Mutating a minibinder against a predicted DNA-binding protein

The binder covers a surface of strands and adjoining loops, where aromatic and aliphatic side chains lie among charged groups and exposed backbone. This surface belongs to a predicted DNA-binding protein with a PD1-like DNA-binding motif, from Oscillospiraceae. All structures and binding effects here come from a computer model's assessment of the interface, not from measurement.

Target sequence, possibly one domain of the protein: MVFTACGHLKDLLVVELNAGDDLLIKISEACEAAGIKNGFVYGAVGRLQKAAVYTAAPIGVEDGRLKFGYMDEPLWFGGLLGAQTLNSVEGIICHDSAGTVSCHMHCFFSDPDGFAHGGHLPEGTRILEKATVMIGTIEGIDMARKWDDSVNIFVFAPTQL

Starting binder, with 63 residues and three helices: MEGMDSEDVVQEIARRVAAKHGVNLEEWVAARGTDLYRAISAEFQRENTKYHAANPEVPDYLQ

Backbone model:
Amino acid sequence: MVFTACGHLKDLLVVELNAGDDLLIKISEACEAAGIKNGFVYGAVGRLQKAAVYTAAPIGVEDGRLKFGYMDEPLWFGGLLGAQTLNSVEGIICHDSAGTVSCHMHCFFSDPDGFAHGGHLPEGTRILEKATVMIGTIEGIDMARKWDDSVNIFVFAPTQL
Amino acid sequence: MEGMDSEDVVQEIARRVAAKHGVNLEEWVAARGTDLYRAISAEFQRENTKYHAANPEVPDYLQ
Repeated sequence: MVFTACGHLKDLLVVELNAGDDLLIKISEACEAAGIKNGFVYGAVGRLQKAAVYTAAPIGVEDGRLKFGYMDEPLWFGGLLGAQTLNSVEGIICHDSAGTVSCHMHCFFSDPDGFAHGGHLPEGTRILEKATVMIGTIEGIDMARKWDDSVNIFVFAPTQL
Repeated sequence: MEGMDSEDVVQEIARRVAAKHGVNLEEWVAARGTDLYRAISAEFQRENTKYHAANPEVPDYLQ
């Protein structure tokens, strides 16, 4: 049996981002300003000057072969590869132990040739013209992001309120 | 890339992309944090995707 917590959808926040805005930073700032500590990103659409994501990246060479890491170095799309079409952002909005908003998001986007790319969203993804982001808030569940010794990662740690 | 296992295919694509940019694999990795590293790495991912779309019988080592 998996752990479950049951809550309520409360508010919808719609955020319109402008040219040059950082996708992660501006979503995080909007959540902080609105006091959103428990929520989710239900997608985003728009166009990007460039996109940064964590995915498989060259981090070393062993015996004449590339070694890949998945959370060590972000890959960048855009610039020389052309503007990217933002097809989705999905995410969990939680907070750290100090109560600071923490947005954990993944995204997908496509280049001008139509090849899709994606991964975990860090800072660095910049809006070309506009992007619209839909954010929902949750009541009755708390997600205070915590270190979990059993798997040695930070987890969302949902609790029933 | 006839007769290669899935990792060997990915490595050959990586070497071809690096050579196209005038670098070896060590120089590519050493350029981390620069626009050059980012450009080569993004091109590599695109070329790897293109190869496997055209050769669906070959498993993608990175997947």

Each round mutates the reference, meaning the best design so far, and is compared with it. All mutations are in the binder.

Round 1. W28F shrinks Trp28 in helix 2, which rests against target Pro58 and Leu66. The predicted effect is strongly negative. The variant cannot be placed reliably on the target, which suggests that the broad indole fills this spot in a way a phenyl ring cannot.

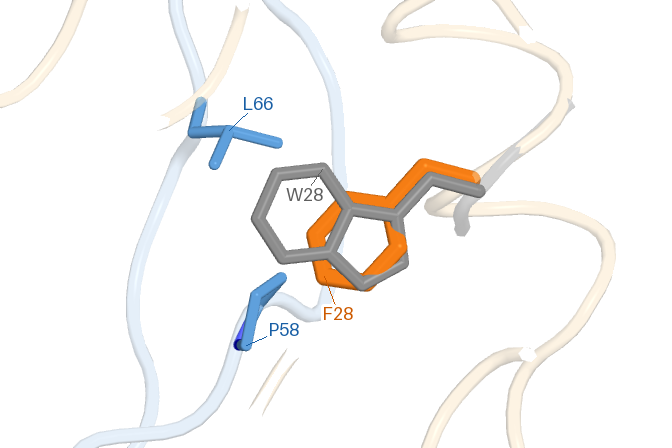
W28F overlaid on the reference pose near Pro58 and Leu66, with the old side chain gray, the new one orange and target residues blue. Dashes in these pictures mark polar contacts in a single prediction; only those that persist from model to model count as bonds in the text.

Round 2. L25Y puts an aromatic ring in place of Leu25, a helix 2 residue touching target Arg65 and Leu66. The predicted effect is neutral, and the reference stays. Tyrosine keeps both neighbors and also reaches target Val61 and Gly64, so there seems to be room here but little reward for filling it.

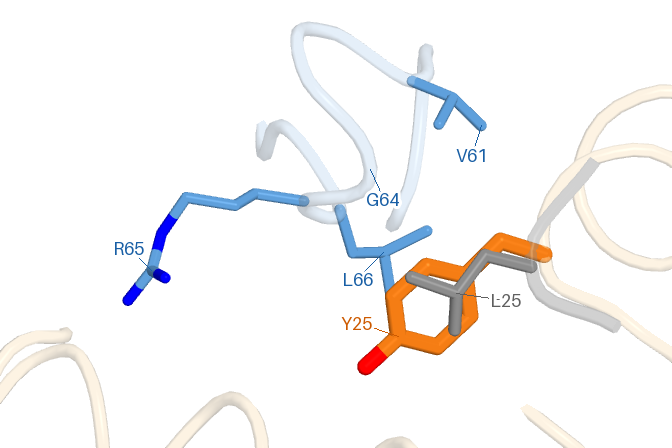
L25Y beside target Val61, Gly64, Arg65 and Leu66.

Round 3. G33Y adds a large side chain at Gly33, which only grazes target Glu73 from the loop between helices 2 and 3. This has a sharply negative predicted effect. No dependable binding arrangement emerges, perhaps because the turn needs the small size or backbone freedom of glycine.

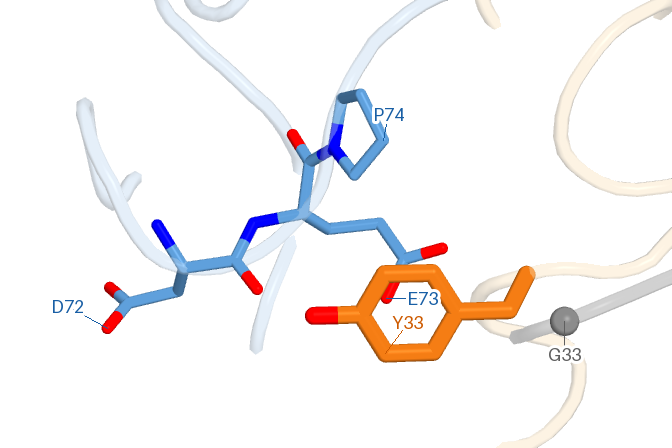
G33Y overlaid on the reference pose near target Asp72, Glu73 and Pro74.

Round 4. R46K exchanges one positive side chain for another in helix 3, where Arg46 forms a salt bridge with target Asp111. The prediction is essentially unchanged, so arginine remains. Lysine pairs with target Asp113 instead, and one bridge probably compensates for the other.

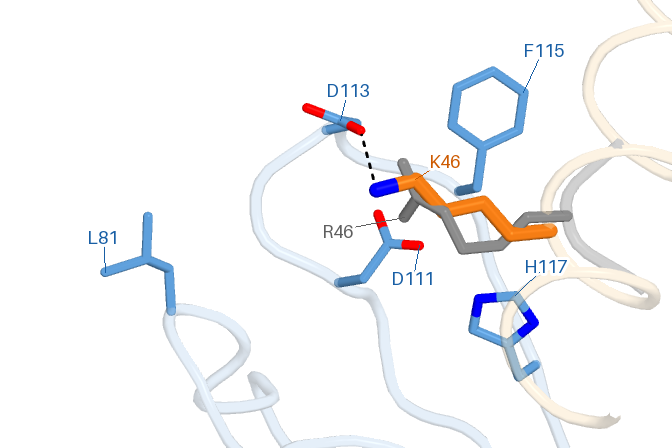
R46K among target Asp111, Asp113, Phe115 and His117.

Round 5. E7M removes the charge of Glu7 in helix 1, which lies against target Arg65 and forms a salt bridge with it. The effect is predicted to be strongly negative. The binder's position becomes uncertain, plausibly because methionine offers length but no charge to pair with the arginine.

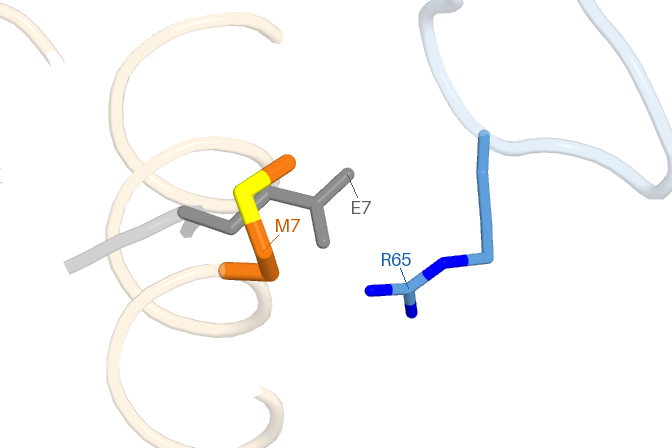
E7M next to target Arg65.

Round 6. R38H replaces Arg38, which leans on target Trp76 from helix 3, with histidine. The predicted effect is strongly positive, and this variant becomes the reference. His38 touches target Leu75 as well as Trp76 and hydrogen-bonds to the Trp76 backbone, while binder Ala39 and Ala42 gain contact with target Leu80 and Leu81, respectively. The compact polar ring probably lets the helix settle closer while satisfying an exposed backbone group.

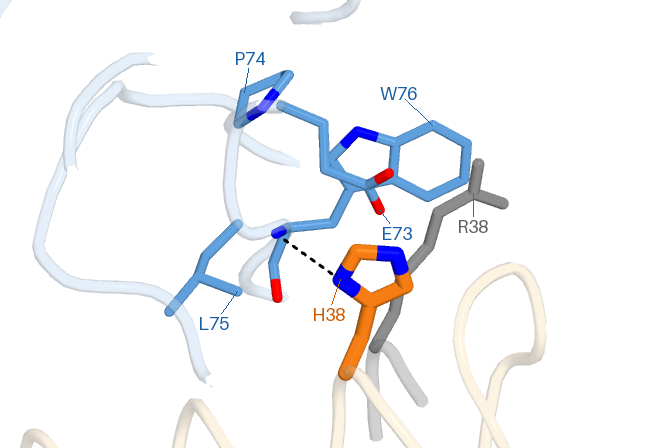
R38H alongside target Pro74, Leu75 and Trp76.

Round 7. D8N and E26L remove two negative charges: Asp8 in helix 1 pairs with target Arg65, and Glu26 in helix 2 touches target Val61. Together they have a negative predicted effect and are dropped. Asn8 hardly reaches Arg65, whereas Leu26 stays on Val61. Binder Arg15 gains a hydrogen bond to the target Gly64 backbone, and binder Ser41 meets target Pro58. The lost salt bridge may outweigh these gains, although neither mutation is tested alone.

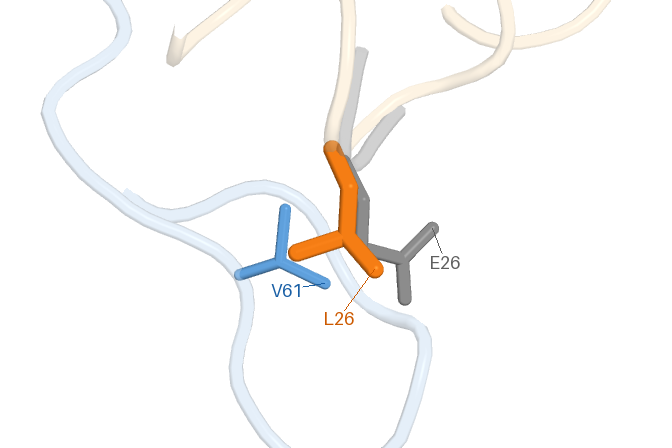
E26L beside target Val61.

Round 8. V10I and A42M enlarge Val10, which meets target Phe68 from helix 1, and Ala42, which meets target Phe77 and Leu81 from helix 3. The prediction turns strongly negative. The model finds no trustworthy complex; crowding is a reasonable guess, but it could arise at either position.

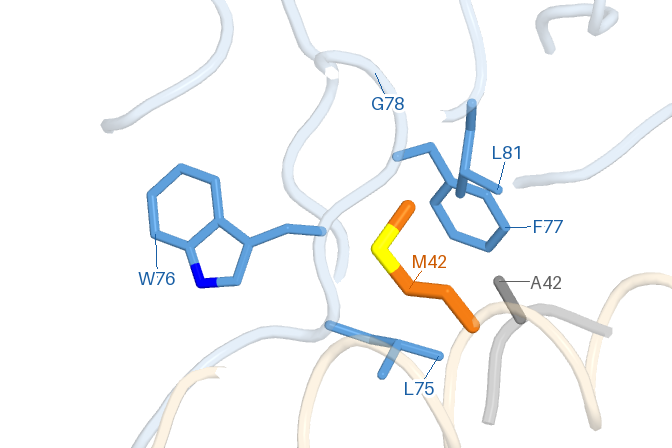
A42M near target Leu75, Trp76, Phe77 and Leu81.

Round 9. D8N and W28Y alter the aspartate paired with target Arg65 and the tryptophan lying on target Pro58 and Leu66. Their predicted effect is heavily negative. The binder has no well-defined placement, as with W28F alone. That fits a need for the indole, though the lost charge may contribute too.

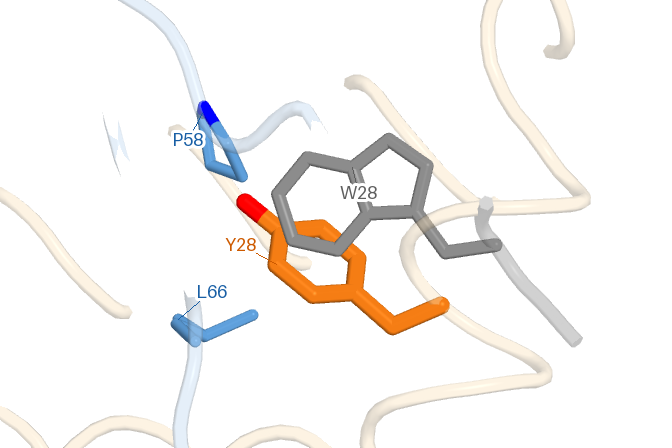
W28Y beside target Pro58 and Leu66.

Round 10. D35E and A39F extend two helix 3 side chains: Asp35 has no consistent target contact, and Ala39 touches target Leu80. The predicted effect is positive, and both join R38H in the reference. Glu35 lies against target Trp76 and Leu80 and hydrogen-bonds to the Leu80 backbone. Phe39 covers target Leu80 and Leu81, while binder Ala42 loses Leu81. Longer polar reach and better burial of the leucines could each help, but their shares cannot be separated.

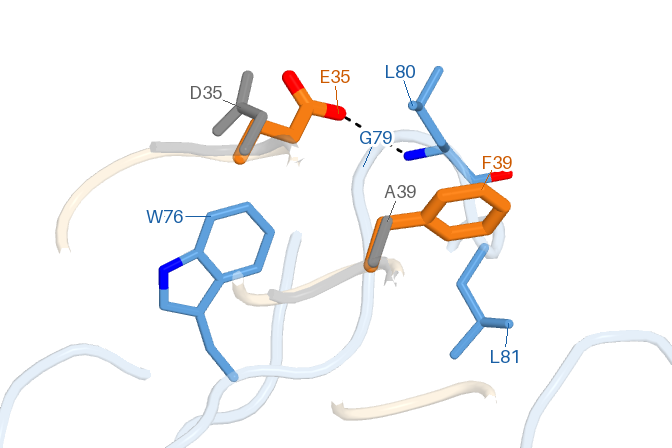
D35E and A39F with target Trp76, Gly79, Leu80 and Leu81.

Round 11. H38F substitutes a nonpolar ring for His38, which contacts target Leu75 and Trp76 and now hydrogen-bonds to both the backbone and side chain of Trp76. A strongly negative effect is predicted. The binding arrangement is no longer clear. Phenylalanine cannot make those bonds, so histidine's advantage probably depends on well-placed nitrogens as well as ring shape.

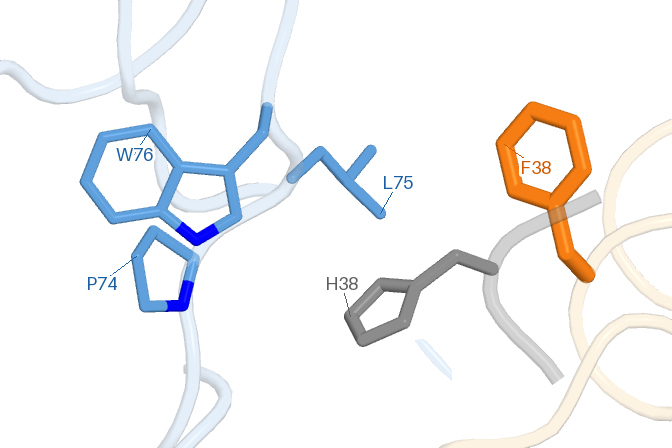
H38F alongside target Pro74, Leu75 and Trp76.

Round 12. E7Y and Q11N change helix 1, where Glu7 pairs with target Arg65, and Gln11 touches target Arg65 and Leu66 and bonds to the Leu66 backbone. The predicted effect is negative, leaving the reference in place. Both new residues touch Arg65 and hydrogen-bond to the Leu66 backbone, but the salt bridge and position 11's packing against Leu66 disappear. Binder Arg15 also bonds to the target Gly64 backbone, and binder Tyr61 meets target Phe68. These additions apparently fall short of replacing what is lost.

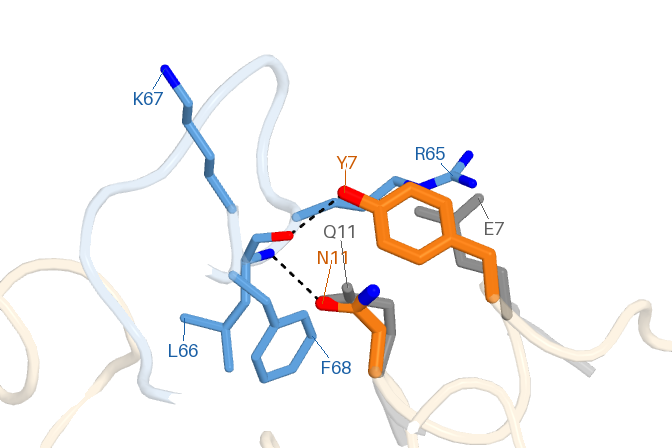
E7Y and Q11N near target Arg65, Leu66, Lys67 and Phe68.

Round 13. E43M and F44V change neighbors in helix 3: Glu43 just brushes target Leu81, and Phe44 sits against target Phe68. For this pair, the predicted effect is strongly negative. The modelled complex is too uncertain to read. Loss of aromatic packing is a plausible cause, but a role for Met43 cannot be excluded.

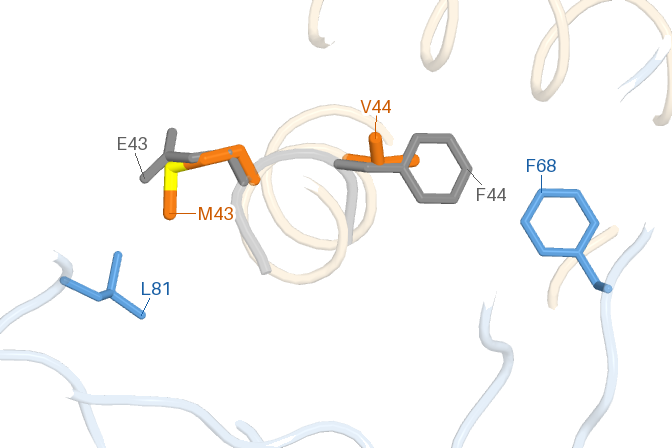
E43M and F44V overlaid on the reference pose near target Phe68 and Leu81.

Round 14. R32F replaces the loop residue Arg32, which touches target Ile59 and pairs with target Glu73, while Q45E charges Gln45 in helix 3, which bonds to the target Ala56 backbone. The predicted effect is steeply negative. No convincing placement remains. Either change could be responsible, since phenylalanine cannot form a salt bridge and glutamate lacks the amide that lets glutamine donate a hydrogen bond.

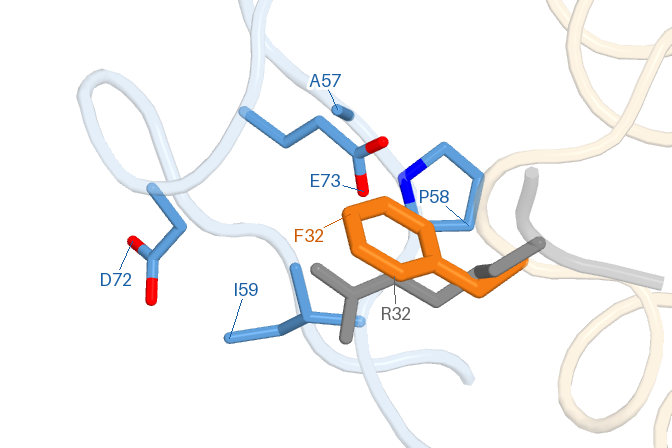
R32F overlaid on the reference pose near target Pro58, Ile59 and Glu73.

Round 15. Q11W and R46I replace Gln11, which lies on target Arg65 and Leu66 and bonds to the latter's backbone, and Arg46, which now bridges target Asp111 and Asp113 and touches Phe115 and His117. The model predicts a strongly negative effect. It cannot seat the binder with confidence, possibly because tryptophan is too bulky, isoleucine leaves the aspartates unpaired, or both.

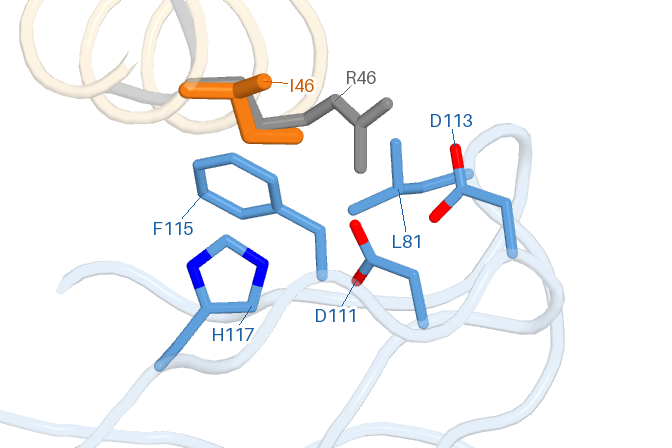
R46I overlaid on the reference pose among target Asp111, Asp113, Phe115 and His117.

Round 16. V10A trims the valine touching target Phe68, and Y37F removes the hydroxyl of Tyr37 in helix 3, which contacts target Pro58 and Leu75 and bonds to the Pro58 backbone. Their combined predicted effect is strongly negative. Ala10 makes no lasting contact, and Phe37 touches target Pro58 and Met71 without the hydrogen bond. Binder Ala42 regains target Leu81, but binder Val29 loses target Ile59, and binder Leu62 loses its backbone hydrogen bond to target Tyr70. Together, the two small changes seem to shift the wider interface.

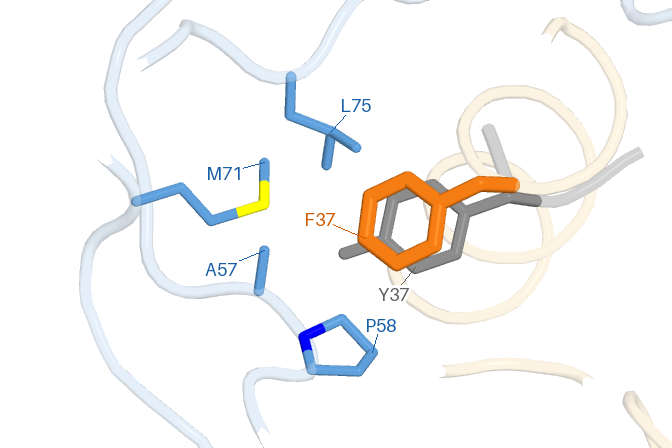
Y37F near target Ala57, Pro58, Met71 and Leu75.

The best design comes from round 10 and carries D35E, R38H and A39F. Relative to the start, their predicted effect is strongly positive.

Final sequence: MEGMDSEDVVQEIARRVAAKHGVNLEEWVAARGTELYHFISAEFQRENTKYHAANPEVPDYLQ

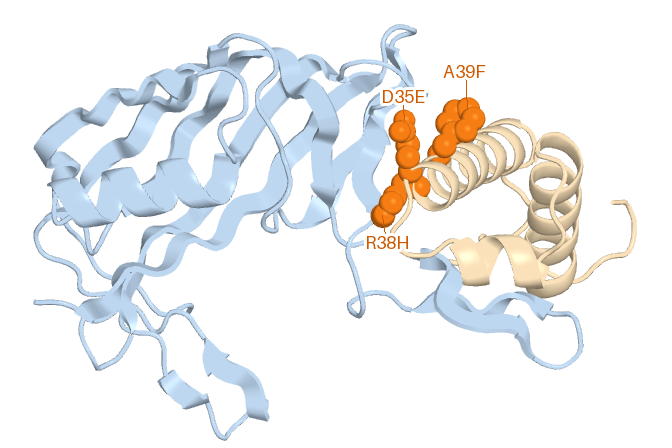
The final complex, with the target pale blue, the binder pale orange and the side chains from D35E, R38H and A39F as orange spheres.

The predictions favor a binder whose helix 3 fits closely against the target from Leu75 to Leu81. The clearest preference is histidine at binder position 38, a compact ring that can hydrogen-bond to target Trp76. Glutamate at 35 and phenylalanine at 39 are favored as a pair, reaching the target loop's backbone and covering its leucines.

Elsewhere on the binder, single mutations support keeping acidic Glu7 opposite target Arg65, large Trp28 on target Pro58 and Leu66, and Gly33 in the turn. Position 25 accepts leucine or tyrosine, and position 46 either arginine or lysine, at least in the starting design. Paired mutations suggest, less firmly, keeping the charges of binder Asp8 and Arg32, the bonds to the target backbone from Gln11, Tyr37 and Gln45, the nonpolar Val10 and Phe44 against target Phe68, and a small residue at 42. The predictions disfavor shrinking the aromatic contacts and trading a salt bridge or hydrogen bond for nonpolar bulk.